The target is a DUF2240 family protein from Methanococcoides, possibly a single domain of it.

Target sequence: MMDELSLVVVSPFKKSATSSLSIKDFEFSLSFDLKWMSPAQASKVRDQAIMSSLLKIDGGMLVLNMDADAIDVPAGFKPSADLFREKGNIEKIMDLLVTNGGISKKEVVSRINVKQDSLSGLVDAEVAAVLVAHEMGCDAGDLFDEIYQRVSGISD

Starting minibinder sequence: MDKEEIEKLYKNIQFKFGEVNEPLKELLEKNKETKEVVEEFREMVTSALKKAEKFKDEGDIKGLKRRLKLLELLFFLVLSIIKKAQ

Modelled complex:
């Protein structure tokens, strides 16, 4: 089974035939060489890869923490537009509610589900999470702005 | 610094909700299931407006801007309800 993040992360290292890249070279490969994403998105992929233990930081270098030979990147592979959008925002909002709201992740999921049910499924989980954050007095900051742009852009 | 811009945003939001008020009243009369959803949205809007007015009176510009942004999100959600009911 090939995970999309694993395919994205391994590609710069397979292309350079190395297990170690500087942060700049890794991000440049994803953005300017492969043209898969913006430089800002490449930085987010780096952070996700480290958090997922796909990469390690060693001496200011990114070191591949998986077997590149076991992963075959399909010809013509390109990351989907959804790579960052749903995984990052909903999990970030849920973590915020746990930290600032002082409730368990199980309780956060429950409140999001209840909010969706009360609105008859007219909102997705990310929007419901923002509404729950509002009820709890939690500041979602930049995450709110990202979700707002998605919702307002949908209505064109 | 941003106080005049925030006042314009606040008035624009109030105008927008005024524009959808009659379609929402019609929906409340036609369908019990729609009524419950509309009442939930109206409660959220009312609560957000009260908190926005409180932040405005306290001079908390950061809190006010967040509540006004929330009201704009609620406006787009209300439009979605009206669109689906048609």
């Amino acid at each position: 089974m090939m995970d999309e993040l694993s395919l994205v992360v391994v590609s710069p290292f397979k292309k350079s035939a190395t297990s170690s890249l500087s942060i700049k070279d890794f991000e440049f490969s994803l953005s300017f060489d492969l043209k898969w994403m913006s430089p800002a998105q490449a930085s987010k992929v780096r952070d996700q890869a480290i958090m997922s233990s796909l990469l390690k930081i060693d001496g200011g270098m990114l070191v591949l923490n998986m077997d590149a030979d076991a992963i075959d990147v399909p010809a013509g592979f390109k990351p989907s537009a959804d790579l960052f959008r749903e995984k990052g925002n909903i999990e970030k909002i849920m973590d915020l509610l746990v930290t600032n709201g002082g409730i368990s992740k199980k309780e956060v999921v429950s409140r999001i589900n209840v909010k969706q049910d009360s609105l008859s499924g007219l909102v997705d989980a990310e929007v419901a999470a923002v509404l729950v954050a509002h009820e709890m007095g939690c500041d979602a900051g930049d995450l709110f702005d990202e979700i707002y742009q998605r919702v307002s852009g949908i209505s064109d | 610094m941003d106080k005049e811009e925030i006042e314009k945003l606040y008035k624009n939001i109030q105008f927008k909700f005024g524009e959808v008020n009659e379609p929402l009243k019609e929906l409340l009369e036609k369908n019990k299931e729609t009524k419950e959803v509309v009442e939930e949205f109206r409660e959220m809007v009312t609560s957000a407006l009260k908190k926005a007015e409180k932040f405005k009176d306290e001079g908390d510009i950061k809190g006010l801007k967040r509540r006004l942004k929330l009201l704009e999100l609620l406006f787009f959600l209300v439009l979605s309800i009206i669109k689906k009911a048609q």

All structures and binding outcomes here are computed predictions, and none comes from an experiment.

## Step 1: position 66

What does glutamine in place of the binder's Arg66 do?

Prediction: The variant performs about like the starting design in silico, so the start remains the working design. Arginine forms a salt bridge with target Asp139, whereas neutral glutamine only grazes Asp139 and His134. That charge pair appears dispensable here.

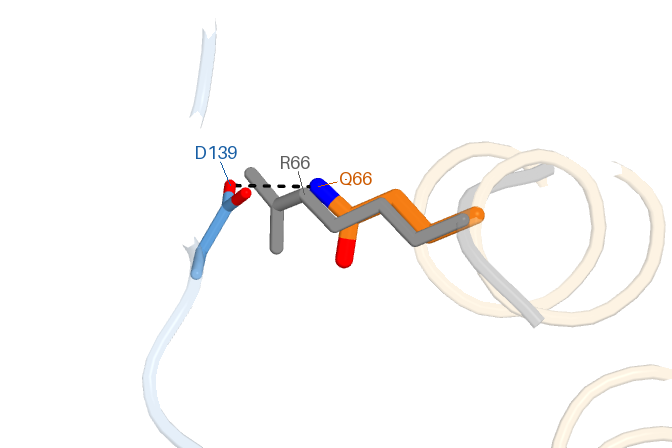
Glutamine in place of Arg66 near Asp139, with the old side chain gray, the new one orange and target residues blue. Throughout, dashed lines are the polar contacts of just the one model drawn; a bond that most other predictions lack is treated as absent in the text.

## Step 2: position 70

How does the binder fare with glutamate in place of Leu70?

Prediction: It underperforms in silico, and leucine stays. Leucine rests against target His134 and Phe144, but the glutamate variant cannot be placed reliably on the target. Burying a charge among these rings is probably costly.

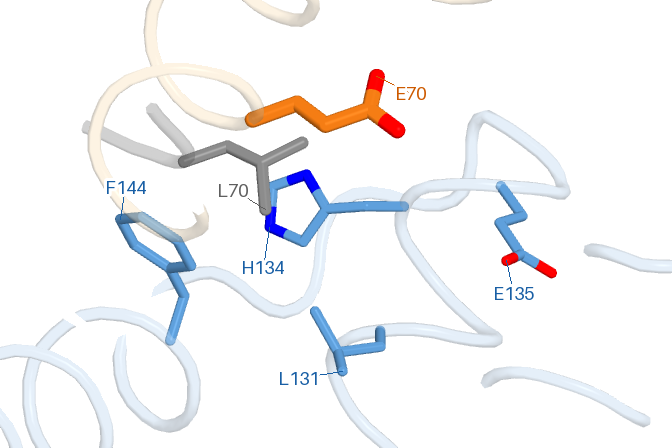
Glutamate in place of Leu70, with target Leu131, His134, Glu135 and Phe144.

## Step 3: position 77

What follows from asparagine in place of the binder's Leu77?

Prediction: This replacement underperforms in silico and is dropped. Leucine meets target Val123 and Val127, while asparagine leaves the binding arrangement uncertain. Valine side chains offer an amide no hydrogen bonds, which may explain the loss.

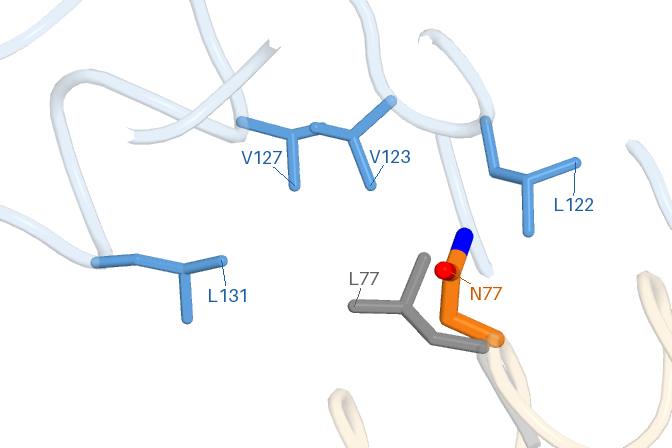
Asparagine in place of Leu77, overlaid on the earlier pose, with target Leu122, Val123, Val127 and Leu131.

## Step 4: position 51

Does tyrosine in place of the binder's Lys51 matter?

Prediction: Performance in silico is essentially unchanged, and lysine is retained. Lysine only brushes target His134, and tyrosine finds no consistent partner, so little seems to be lost or gained.

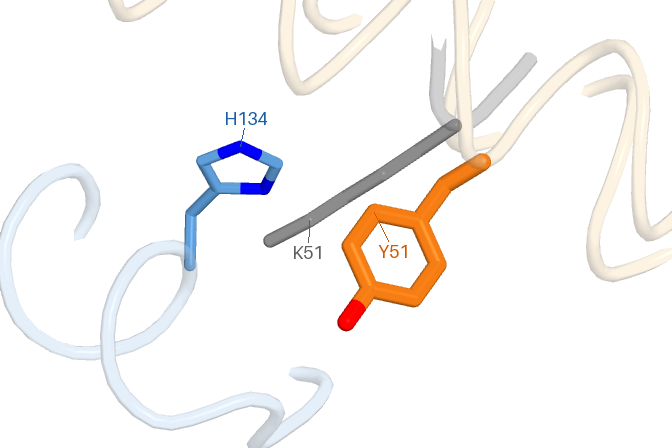
Tyrosine in place of Lys51, with target His134.

## Step 5: position 70

What happens with phenylalanine in place of the binder's Leu70?

Prediction: The variant outperforms the working design in silico and takes over that role. The ring keeps leucine's contact with target His134 and trades Phe144 for Leu131. Elsewhere, binder Val37 reaches target Leu122, and binder Leu77 shifts from target Val123 toward Leu131 and Val151. A broader nonpolar side chain plausibly seats the binder better.

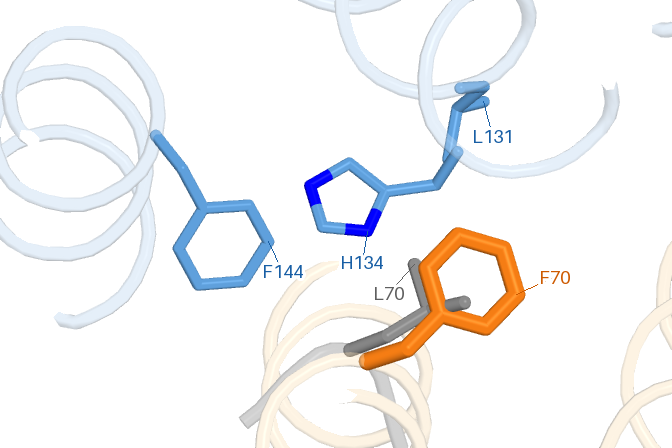
Phenylalanine in place of Leu70, with target Leu131, His134 and Phe144.

## Step 6: position 72

How does methionine in place of the binder's Glu72 compare?

Prediction: Methionine underperforms in silico, so glutamate stays. Both lie against target Tyr148, and that shared contact does not explain the difference. The carboxylate may matter, since it hydrogen-bonds to Tyr148 in the starting design, although that bond is not evident in the working design.

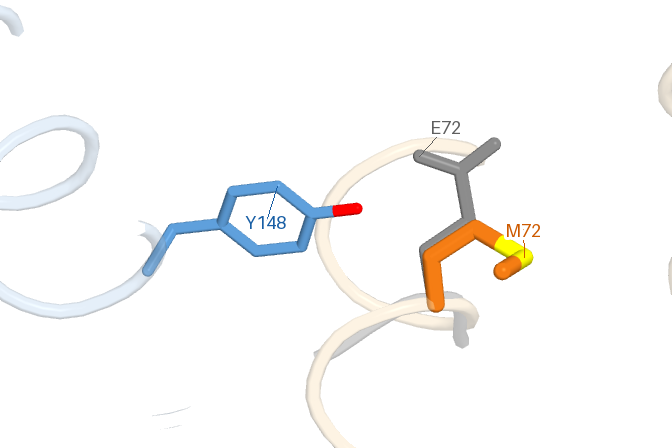
Methionine in place of Glu72, with target Tyr148.

## Step 7: position 72

And what about alanine in place of the binder's Glu72?

Prediction: It underperforms by a wide margin in silico and is discarded. Where glutamate leans on target Tyr148, alanine yields no dependable model of the complex. Read alongside methionine, this suggests that both reach and polarity count here.

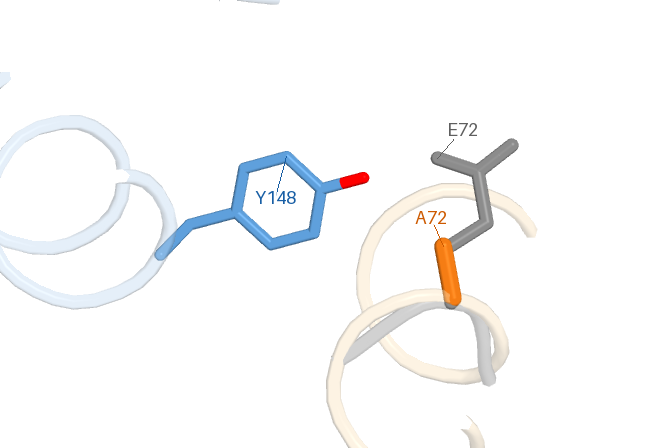
Alanine in place of Glu72, with target Tyr148.

## Step 8: position 41

What is the effect of tyrosine in place of the binder's Phe41?

Prediction: The working design outperforms this variant in silico and is kept. Phenylalanine touches target Leu119, but tyrosine holds no lasting contact with the target. The added hydroxyl may fit poorly in these nonpolar surroundings and displace the ring.

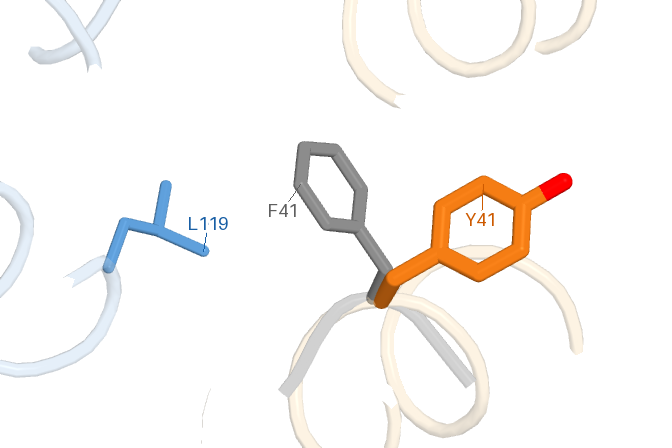
Tyrosine in place of Phe41, with target Leu119.

## Step 9: position 70

How does the design respond to tyrosine in place of the binder's Phe70?

Prediction: The two are roughly level in silico, and phenylalanine remains. Either ring sits against target Leu131 and His134, though with tyrosine, binder Met44 loses touch with target Leu119. This site seems to accommodate a hydroxyl without benefiting from it.

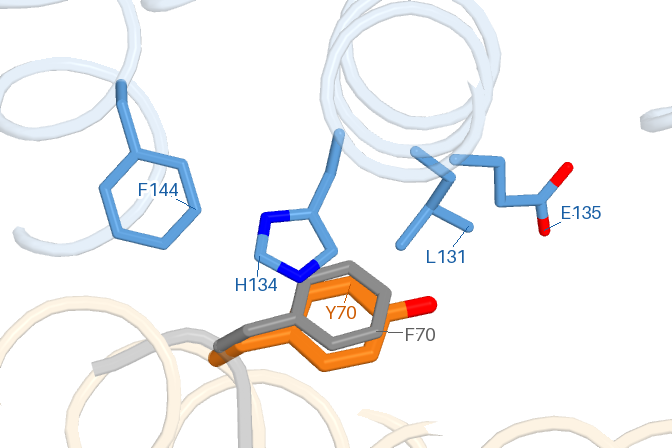
Tyrosine in place of Phe70, with target Leu131, His134, Glu135 and Phe144.

## Step 10: position 70

What comes of alanine in place of the binder's Phe70?

Prediction: Alanine underperforms severely in silico and is not adopted. The ring that covers target Leu131 and His134 is gone, and the binder's placement becomes uncertain. Together, the variants at this position point to a need for uncharged bulk, preferably aromatic.

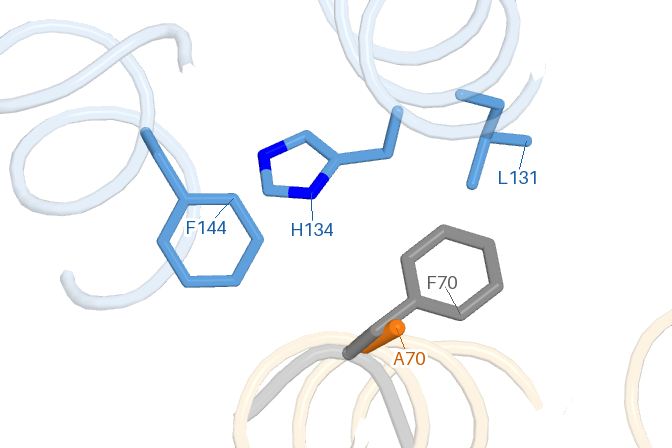
Alanine in place of Phe70, overlaid on the earlier pose, with target Leu131, His134 and Phe144.

## Step 11: position 73

Where does phenylalanine in place of the binder's Leu73 leave the design?

Prediction: It outperforms the working design in silico and is carried forward along with Phe70. Leucine contacts target Phe144, Tyr148 and Val151. Phenylalanine keeps these and extends to Val127, Val130, Leu131 and Ile147, apparently filling a hydrophobic pocket that leucine only partly occupies. Binder Leu77, meanwhile, gives up target Leu131 and regains Val123.

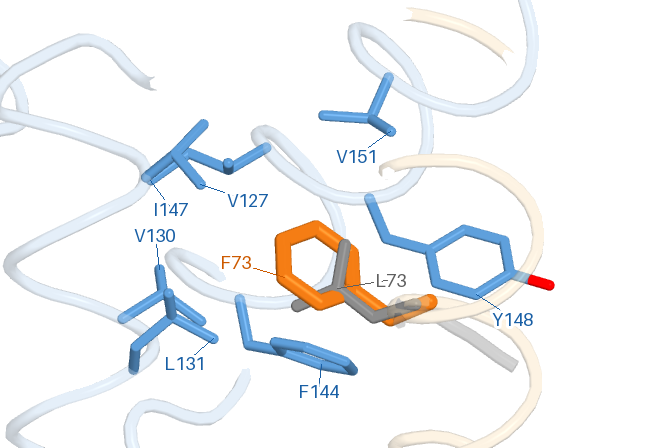
Phenylalanine in place of Leu73, with target Val127, Val130, Leu131, Phe144, Ile147, Tyr148 and Val151.

## Step 12: position 67

What results from glutamate in place of the binder's Arg67?

Prediction: Glutamate outperforms arginine in silico and joins the working design. By now arginine makes only glancing contact with target His134, whereas glutamate lies against it and forms a hydrogen bond. A carboxylate is a natural acceptor for a histidine NH, which may account for the gain. Binder Lys51 also settles onto His134, and binder Arg66 recovers its salt bridge with target Asp139.

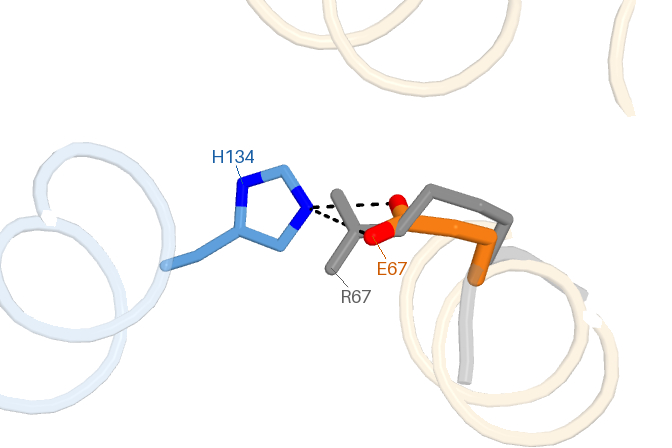
Glutamate in place of Arg67, with target His134.

## Step 13: position 77

How does phenylalanine in place of the binder's Leu77 turn out?

Prediction: In silico it underperforms sharply, so leucine is retained. Leucine touches target Val123, Val127 and Val151, but the ring keeps only Val123, and binder Phe73 loses target Ile147. The ring is probably too bulky for this spot. Given the asparagine result, both size and nonpolar character seem to matter.

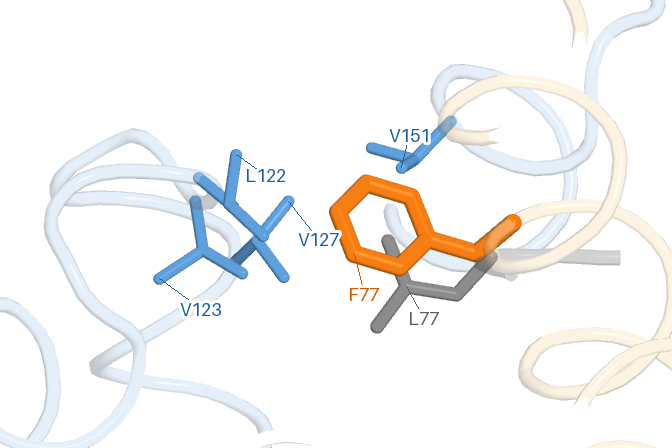
Phenylalanine in place of Leu77, with target Leu122, Val123, Val127 and Val151.

## Step 14: position 15

What does glutamate in place of Phe15, in the binder's first helix, do?

Prediction: The variant underperforms in silico and is set aside. Neither side chain engages the target consistently. Binder Leu77 loses target Val123, while binder Lys84 gains a hydrogen bond to the backbone of target Leu122. The effect is presumably indirect, perhaps through the packing of the binder's own helices.

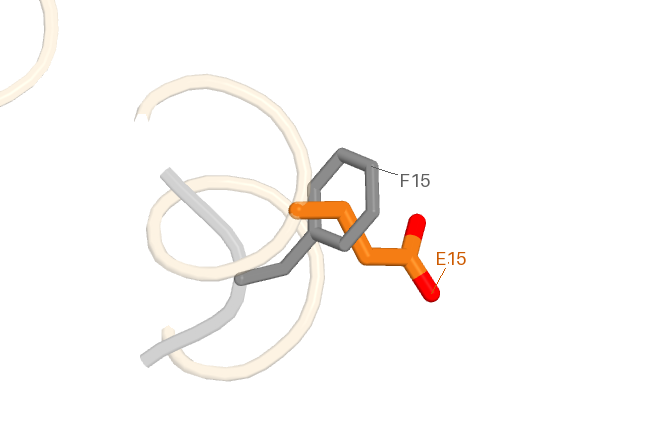
Glutamate in place of Phe15, with the old binder overlaid on the new pose and no target residue close enough to draw.

## Step 15: position 34

Does asparagine in place of Thr34, in a binder loop, change anything?

Prediction: The variant about matches the working design in silico, and threonine stays. Threonine has no regular target partner and asparagine merely skims target Leu122, so exchanging these small polar residues seems to matter little.

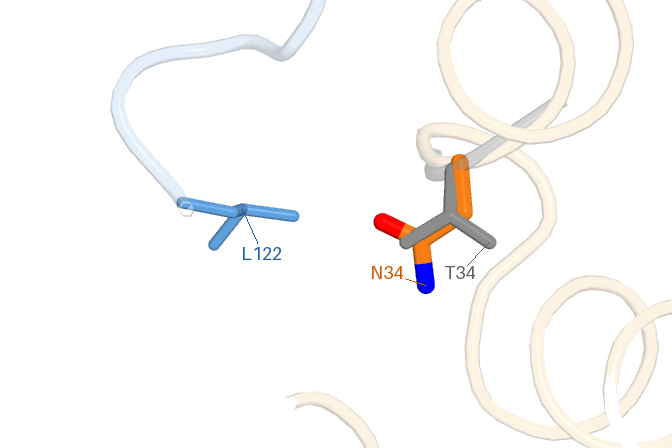
Asparagine in place of Thr34, with target Leu122.

## Step 16: position 63

How does alanine in place of the binder's Gly63 perform?

Prediction: It underperforms in silico, leaving glycine in the working design. Neither residue maintains contact with the target. Binder Arg66 stops resting against target Asp139, and binder Lys84 gains a hydrogen bond to the backbone of target Leu122. These shifts give no clear explanation, though the added methyl could nudge the third helix.

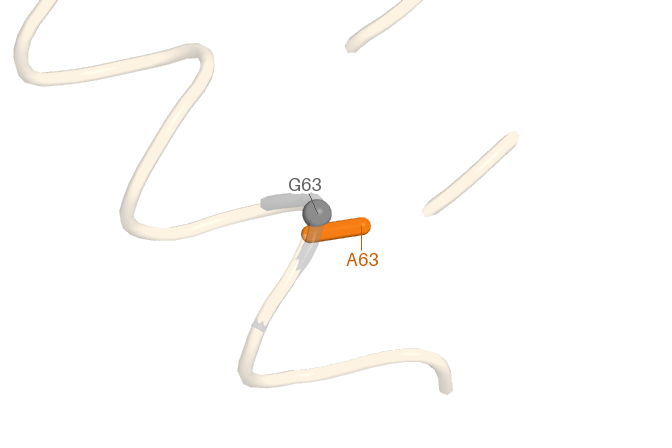
Alanine in place of Gly63, with no target residue close enough to draw.

## Step 17: position 76

What is the outcome of histidine in place of the binder's Phe76?

Prediction: Histidine underperforms phenylalanine in silico and is not kept. It preserves the contacts with target Tyr148 and Ser152 and adds Ile154, while binder Arg66 loses its salt bridge with target Asp139. Step 1 suggests that bridge alone matters little, so the smaller, more polar ring may be a poorer partner for Tyr148.

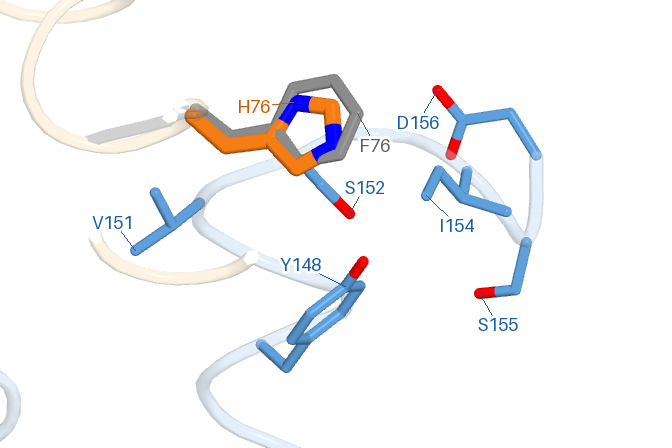
Histidine in place of Phe76, with target Tyr148, Val151, Ser152, Ile154, Ser155 and Asp156.

## What this target wants

The best design overall carries Glu67, Phe70 and Phe73. It far outperforms the start in silico, with a confidently predicted interface.

Final sequence: MDKEEIEKLYKNIQFKFGEVNEPLKELLEKNKETKEVVEEFREMVTSALKKAEKFKDEGDIKGLKRELKFLEFLFFLVLSIIKKAQ

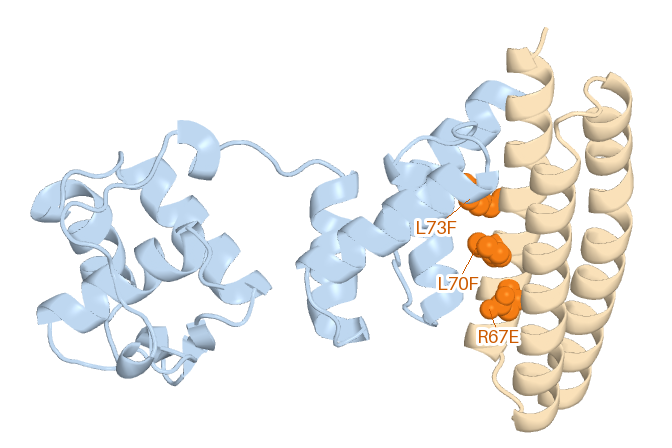
The final complex, with the target pale blue, the binder pale orange and side chains that differ from the start as orange spheres.

The predictions favor a nonpolar center on the binder's third helix. Position 70 suits phenylalanine or tyrosine against target Leu131 and His134. Position 73 suits phenylalanine, in the pocket lined by target Val127, Val130, Phe144, Ile147, Tyr148 and Val151. Position 77 prefers leucine among the target's valines, and position 76 prefers phenylalanine beside target Tyr148. On the second helix, binder Phe41 covers target Leu119, supported by binder Val37 and Met44.

Around this center, the models favor glutamates at binder positions 67 and 72, hydrogen-bonded to target His134 and Tyr148 respectively. Salt bridges from binder Glu40 to target Lys115 and from binder Lys69 to target Asp145 are present but untested. Positions 34, 51 and 66 tolerate the replacements tried.

The predictions argue against a negative charge or a tiny side chain at 70, an amide or a bulky ring at 77, methionine or alanine at 72, and more polar rings at 41 and 76. They also favor keeping binder Phe15 and Gly63, even though neither holds the target directly.